Biochemist: What is the target, and where does the binder sit?

Structural biologist: It is a DUF6197 family protein from Streptomyces, possibly just one domain. The binder, a nanobody, covers a largely helical patch with adjoining loops.

Biochemist: Here are the sequences, each numbered sequentially rather than by an antibody scheme.

Target: MSETADILRYAARIISERGLHTGPHFAHADGSLDICAAIYLAAYGKQPAEFETDEDYSTTLIELSYEARQAIKALSASLPTEPPTVESAPGYEEPSHLEHVSRWASTGQFPDEQPPTAAEVTDHLVRTADALDSPPQSLAA

Starting nanobody: QVQLQESGGGLVQPGGSLRLSCAASGSIAGINLLGWYRQPPGKQREWVATISKDDMTIYADSVKGRFAISRDNAKNTVYLQMNDLKPEDTAVYYCNAFSPGSDSWGQGTQVTVSS

In silico complex, binder last:
């Protein structure tokens, strides 16, 4: 099993245990976590206090963290929609896998769709992990 | 992969206290997440408490204010202090250690809360 798959599976376990946070920031005082914060916690064993209080710092921390970023990218790639782009430097736009995943978990993928439940989010995390451990067969073109 | 062994379970009356210990076969200082889970009779295993590598602690709602997770890195041991025990705390308690690439469980220790 890959470490990325382990991170995703444990993030699902964290969300099942503590609840999914879909509001502002990456963590809530009730103990619930944003999906990307759960991934970060699984990858590094750390939950900075800034996850509750400082969204810009927390976004930067997670995006600079290689193992969390790889897990977030894998999850982002498993969604049927494309990640939004953000300006990383003047005149330079890049996909935001973090925004893709967090937005999906809080609002869903399509207009008029209900947001996913915490159970649907955890199911998706596990399925993404399973796919990483058992890659699909190549399709003939 | 670290081996884990729980101890300290037993029979206690409601309102009593117990301290569970989880001895690890190796260093726990670098382990990402250390936790306690429990399986009540006839029910699925449920999460109780977690302590992170940087000593953040978090608890299930049903045990907040009554239970405290801690660790002693020098002794490679995780603890669960259980106070004000209730009959619904009756379960087999399991220690867990997770880092990417390693998810280890102990064999469990029985806690029975009965008048």
């Amino acid at each position: 099993m890959s470490e990325t798959a382990d991170i995703l599976r444990y993030a699902a376990r964290i969300i099942s245990e503590r609840g999914l946070h879909t509001g502002p920031h990456f963590a809530h005082a009730d103990g619930s976590l944003d999906i990307c914060a759960a991934i970060y916690l699984a990858a590094y064993g750390k939950q900075p206090a800034e996850f509750e209080t400082d969204e810009d710092y927390s976004t930067t921390l997670i995006e600079l963290s290689y193992e969390a970023r790889q897990a977030i990218k894998a999850l982002s790639a498993s969604l049927p929609t494309e990640p939004p782009t953000v300006e990383s430097a003047p005149g330079y736009e890049e996909p935001s896998h973090l925004e893709h995943v967090s937005r999906w978990a809080s609002t869903g993928q399509f207009p008029d769709e209900q947001p996913p439940t915490a159970a649907e989010v955890t199911d998706h995390l596990v399925r993404t992990a399973d796919a990483l451990d058992s890659p699909p067969q190549s399709l003939a073109a | 992969q670290v081996q884990l062994q729980e101890s300290g379970g037993g029979l206690v009356q409601p309102g009593g206290s117990l301290r569970l210990s989880c001895a690890a076969s190796g260093s726990i200082a670098g382990i990402n997440l250390l936790g306690w889970y429990r399986q009540p009779p006839g029910k699925q295993r449920e999460w109780v408490a977690t302590i992170s590598k940087d000593d953040m602690t978090i608890y299930a709602d049903s045990v907040k204010g009554r239970f405290a997770i801690s660790r002693d890195n020098a002794k490679n041991t995780v603890y669960l202090q259980m106070n004000d025990l209730k009959p619904e705390d009756t379960a087999v308690y399991y220690c867990n250690a997770f880092s990417p690439g390693s998810d280890s469980w102990g064999q469990g220790t029985q806690v029975t809360v009965s008048s």

Structural biologist: All structures and binding effects here are computed estimates that experiments would have to confirm. Swaps are always in the nanobody, each made on the best design so far.

Biochemist: Pro100 in CDR3 rests against the target's Glu3, Ile7 and Ala43. Is Pro100→Arg predicted to bind tighter, looser or the same?

Structural biologist: Much looser, with no reliable binding position. A long, charged side chain probably suits this partly nonpolar spot poorly, and the loop loses proline's rigidity.

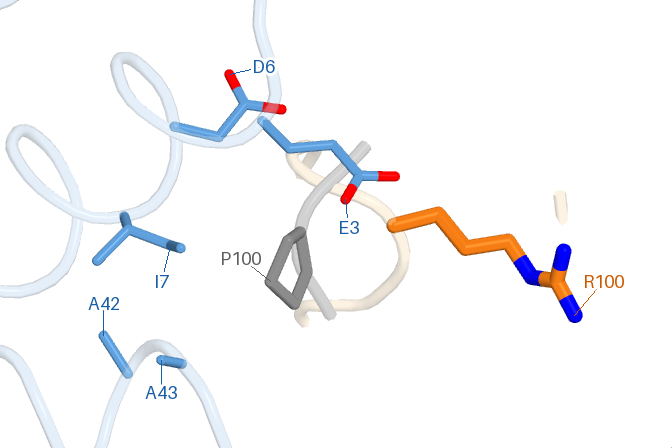
Pro100→Arg overlaid on the earlier pose near Glu3, Ile7 and Ala43, with the old side chain gray, the new one orange and target residues blue. In every panel, a dashed line is a polar contact in that particular model; some don't hold up in repeat predictions, and the text doesn't count them.

Biochemist: Asn96 in CDR3 hydrogen-bonds to the target's Arg13. Would Asn96→Trp be expected to bind less well?

Structural biologist: Yes, far less well, and its placement is uncertain. The bulky ring lacks asparagine's oxygen for accepting that bond, which may be why.

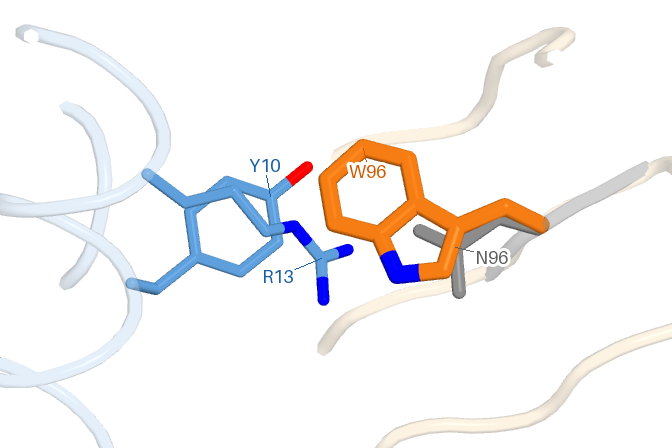
Asn96→Trp overlaid on the earlier pose beside the target's Tyr10 and Arg13.

Biochemist: Leu33 in CDR1 touches the target's Tyr10 and Leu41. Should Leu33→Tyr with Pro100→Leu be predicted to bind worse?

Structural biologist: Yes, much worse, without a convincing docking. Tyrosine could crowd the hydrophobic contact, or leucine could loosen CDR3; the pair doesn't separate them.

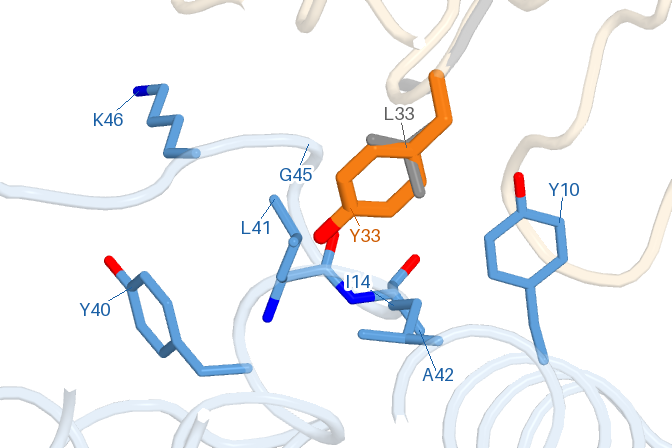
Leu33→Tyr overlaid on the earlier pose near the target's Tyr10, Leu41 and Ala42.

Biochemist: In CDR2, Ser52 grazes the target's Leu41 and Gly45, while Lys53 lies against Gly45, sharing a backbone hydrogen bond. Does Ser52→Val with Lys53→Ala gain or lose predicted affinity?

Structural biologist: It loses a great deal, and no trustworthy arrangement emerges. Alanine keeps its backbone groups, so lost side-chain packing or crowding by valine seems likelier.

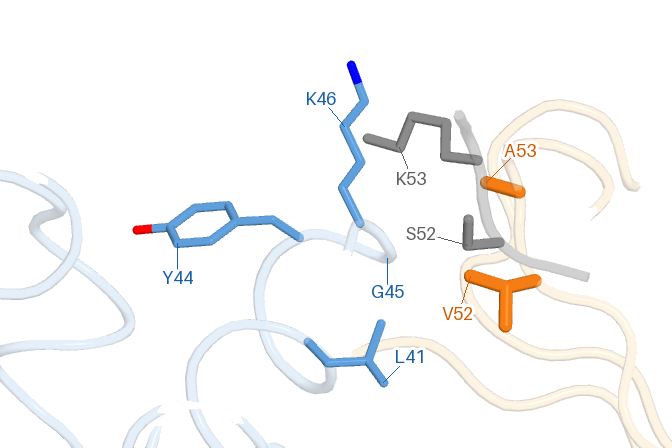
Ser52→Val and Lys53→Ala near the target's Leu41, Tyr44, Gly45 and Lys46.

Biochemist: Asp54 in CDR2 touches the target's Lys46, and the backbone of Gly101 in CDR3 bonds to its Asp6. What is the predicted verdict on Asp54→Glu with Gly101→Tyr?

Structural biologist: Far looser, with no dependable pose. I suspect the ring replacing glycine more than the slightly longer acid, but both changed together.

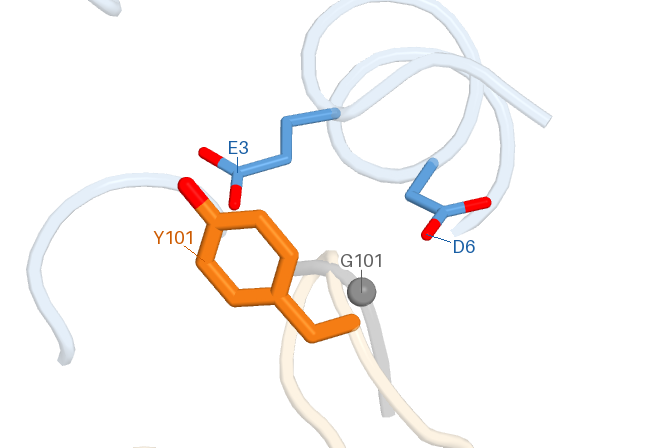
Gly101→Tyr overlaid on the earlier pose beside the target's Glu3 and Asp6.

Biochemist: Met56 in CDR2 lies against the target's Leu41 and Gln47. Would Met56→Ser be expected to bind less well?

Structural biologist: No, better, so it becomes the best design so far. Ser56 makes no consistent contact here, but the nanobody's Asp54 gains a backbone hydrogen bond with the target's Gly45. Less bulk may let CDR2 settle against that loop.

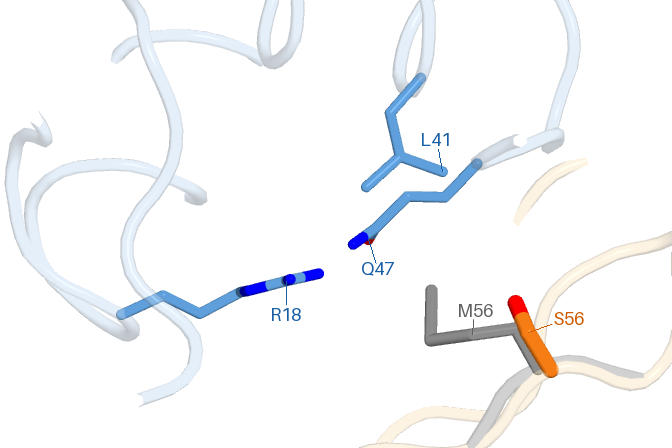
Met56→Ser with the target's Arg18, Leu41 and Gln47.

Biochemist: Asp103 in CDR3 forms a salt bridge with the target's Arg13. Should we expect worse binding from Asp103→Tyr with Gly101→Arg, at the Asp6 contact?

Structural biologist: Yes, far worse, and the modelled complex is unreliable. Removing the negative charge or enlarging the glycine could each be responsible.

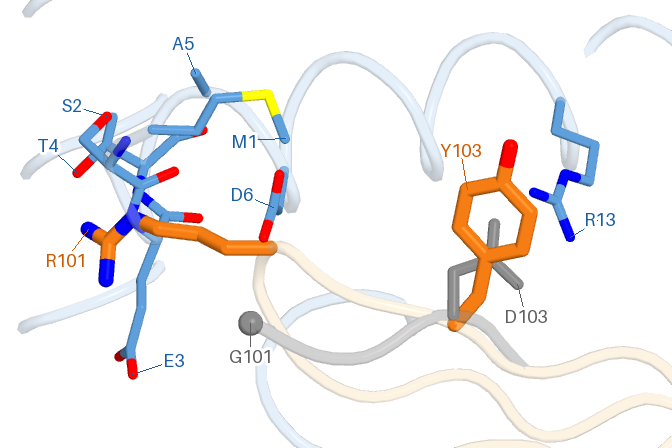
Gly101→Arg and Asp103→Tyr overlaid on the earlier pose near the target's Glu3, Asp6 and Arg13.

Biochemist: Does Gly101→Thr alone, at that same backbone contact, gain or lose predicted affinity?

Structural biologist: It loses heavily, with no secure placement. Even a modest side chain is costly, suggesting that the loop needs glycine's small size or backbone freedom. That could also explain the tyrosine and arginine mutants.

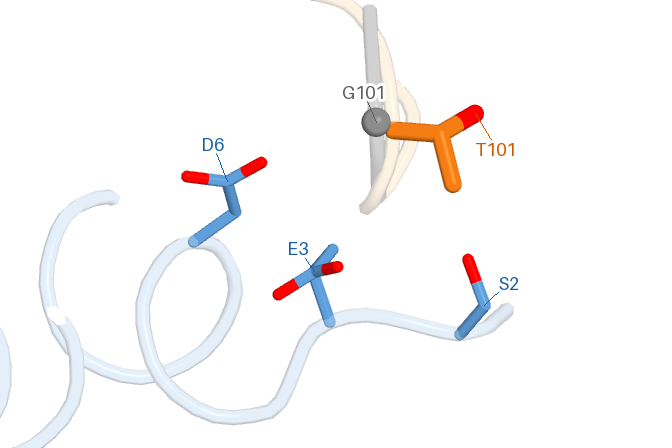
Gly101→Thr beside the target's Ser2, Glu3 and Asp6.

Biochemist: Phe98 in CDR3 sits against the target's Asp6, Tyr10 and Ala42. Is Phe98→Met with Asp103→Ser, at the Arg13 salt bridge, predicted tighter, looser or the same?

Structural biologist: Much looser, and the docking is doubtful. A flat ring and a charge disappear together, so I can't apportion the loss.

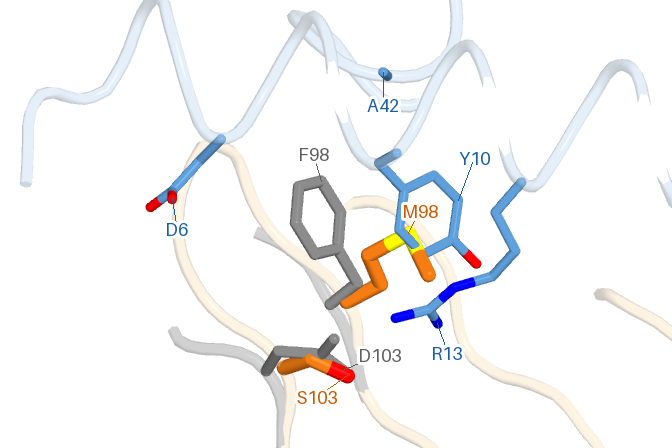
Phe98→Met and Asp103→Ser overlaid on the earlier pose near the target's Asp6, Tyr10, Arg13 and Ala42.

Biochemist: Back at Asn96, partner of the target's Arg13, would Asn96→Leu be expected to bind less well?

Structural biologist: Yes, far less well, with no clear binding position. Leucine is near asparagine's size, so the missing hydrogen bond, rather than bulk alone, plausibly explains both this and the tryptophan result.

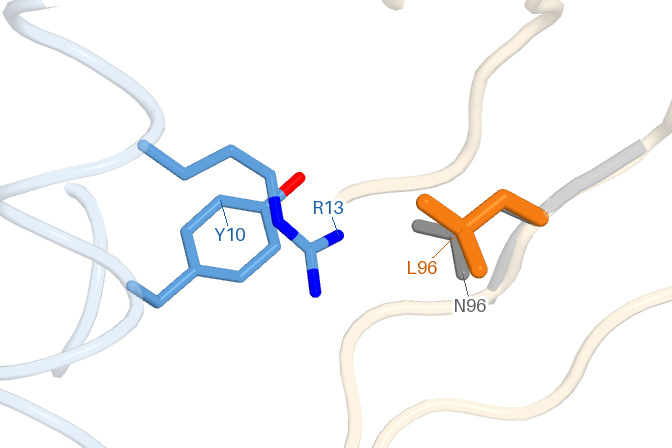
Asn96→Leu overlaid on the earlier pose beside the target's Tyr10 and Arg13.

Biochemist: Should Phe98→Glu, facing the target's Asp6, Tyr10 and Ala42, be predicted to bind worse?

Structural biologist: Yes, much worse, with no credible pose. Glutamate probably gives up the ring's packing while putting negative charge beside Asp6.

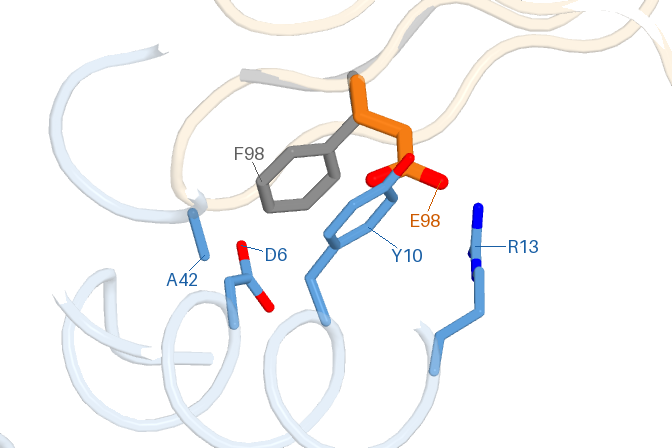
Phe98→Glu overlaid on the earlier pose near the target's Asp6, Tyr10, Arg13 and Ala42.

Biochemist: At that same spot, does Phe98→Trp gain or lose predicted affinity?

Structural biologist: It gains, and joins Ser56 in the best design so far. Trp98 touches the same three target residues, so the contacts alone don't explain it. Its broader ring may cover them more fully.

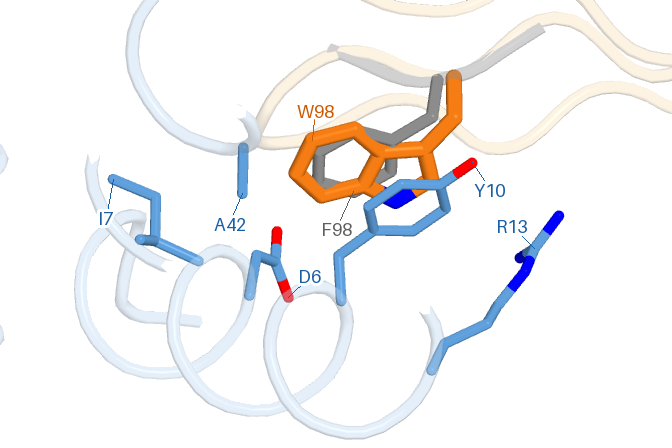
Phe98→Trp among the target's Asp6, Ile7, Tyr10, Arg13 and Ala42.

Biochemist: Ser52 only brushes the target's Leu41 and Gly45. What is the predicted verdict on Ser52→Ile?

Structural biologist: Far looser. Ile52 reaches both, plus the target's Lys46 and Gln47, but its neighbours pay. Lys53 stops packing against Gly45, and Asp54 loses its Gly45 bond and Lys46 contact. The added bulk seems to wedge CDR2 away.

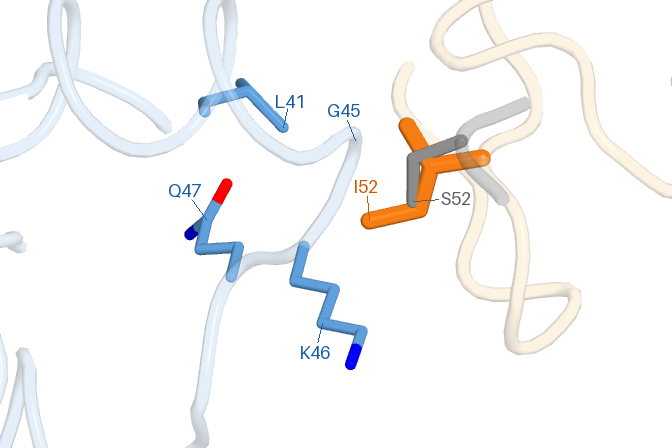
Ser52→Ile beside the target's Leu41, Gly45, Lys46 and Gln47.

Biochemist: Would Ser52→Leu, branching farther from the backbone, be expected to bind less well than the serine version?

Structural biologist: Yes, far less well. Leu52 touches the target's Leu41, but the nanobody's Leu33 loses that contact, and Asp54 again lets go of Gly45 and Lys46. Space looks limited here, which fits the valine mutant too.

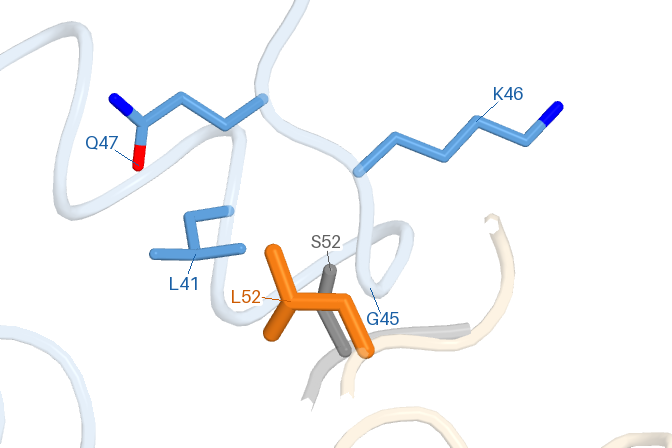
Ser52→Leu beside the target's Leu41, Gly45, Lys46 and Gln47.

Biochemist: Ile58 in CDR2 leans on the target's Arg18, and Asp103 pairs with its Arg13. Should we expect Ile58→Ser with Asp103→Glu to bind worse?

Structural biologist: No, better, and both enter the best design so far. Ser58 still touches Arg18, Glu103 keeps the salt bridge, and the framework's Lys64 gains a hydrogen bond to the backbone of the target's Asp30. A smaller residue or a longer acid may ease the fit, but neither can be credited alone.

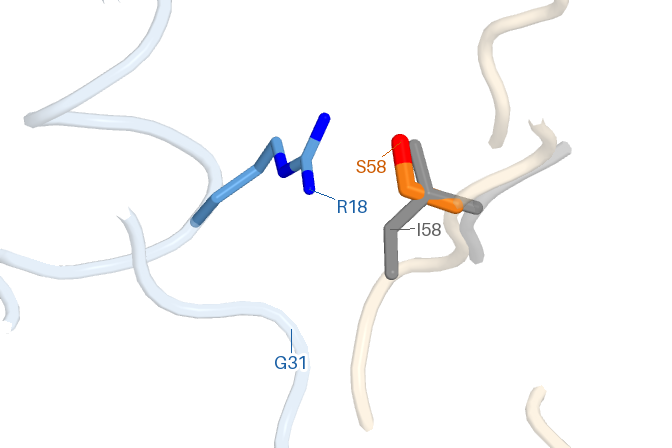
Ile58→Ser near the target's Arg18 and Gly31.

Biochemist: Asp54 now touches the target's Lys46 and bonds to the backbone of its Gln47. Does Asp54→Arg gain or lose predicted affinity?

Structural biologist: It loses a lot. Arg54 forms a salt bridge with the target's Asp133, outside the original site, while Lys53 and Lys64 lose their bonds to the target's Tyr44 and Asp30. Reversing the charge beside Lys46 may displace the nanobody.

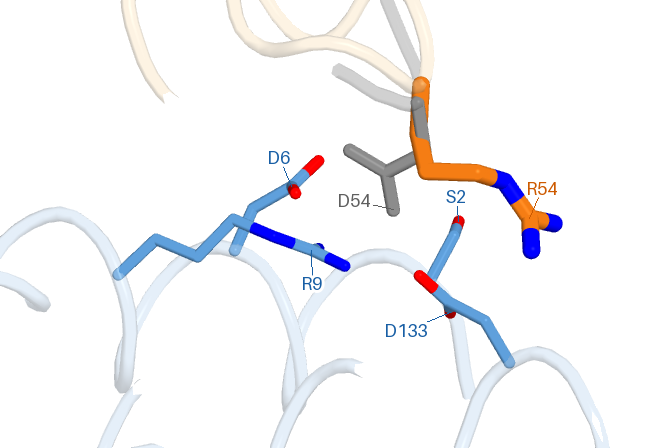
Asp54→Arg near the target's Asp6, Arg9 and Asp133, with the earlier nanobody overlaid on the new pose.

Biochemist: Which design comes out best overall?

Structural biologist: The one with Met56→Ser, Ile58→Ser, Phe98→Trp and Asp103→Glu. It is predicted to bind far better than the start, with a confidently modelled interface in which Ser56 now hydrogen-bonds to the target's Gln47.

Final nanobody: QVQLQESGGGLVQPGGSLRLSCAASGSIAGINLLGWYRQPPGKQREWVATISKDDSTSYADSVKGRFAISRDNAKNTVYLQMNDLKPEDTAVYYCNAWSPGSESWGQGTQVTVSS

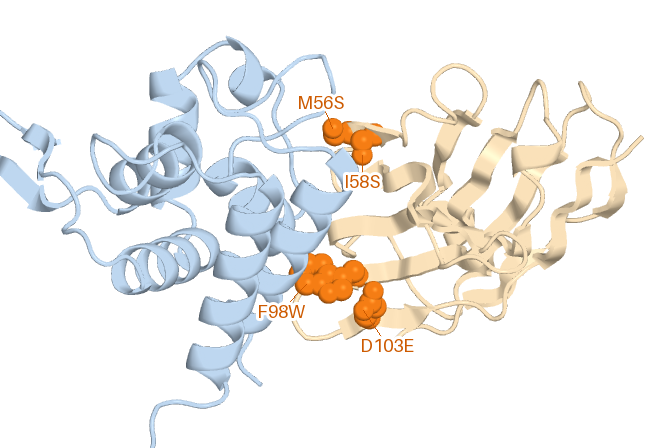
The final complex, with the target pale blue, the nanobody pale orange and side chains that differ from the start as orange spheres.

Biochemist: So what does this target want from a binder?

Structural biologist: In CDR3, the predictions favor a broad aromatic at 98 against the target's Tyr10, proline at 100 and glycine at 101. The target's Arg13 is best met by Asn96 and an acid at 103, though that position never changed alone.

In CDR2, they favor small residues at 52, 56 and possibly 58, leaving Lys53 and Asp54 to grip the target's Tyr44 to Gln47. The nanobody's Asn32 and Leu33, and framework Tyr37, Trp47 and Lys64, also contribute contacts, though none was swapped alone.

They argue against bulk at 52 or 101, hydrophobic residues at 96, an acid at 98, and arginine at 54 or 100. Extra contacts from one side chain help little if its neighbours lose theirs.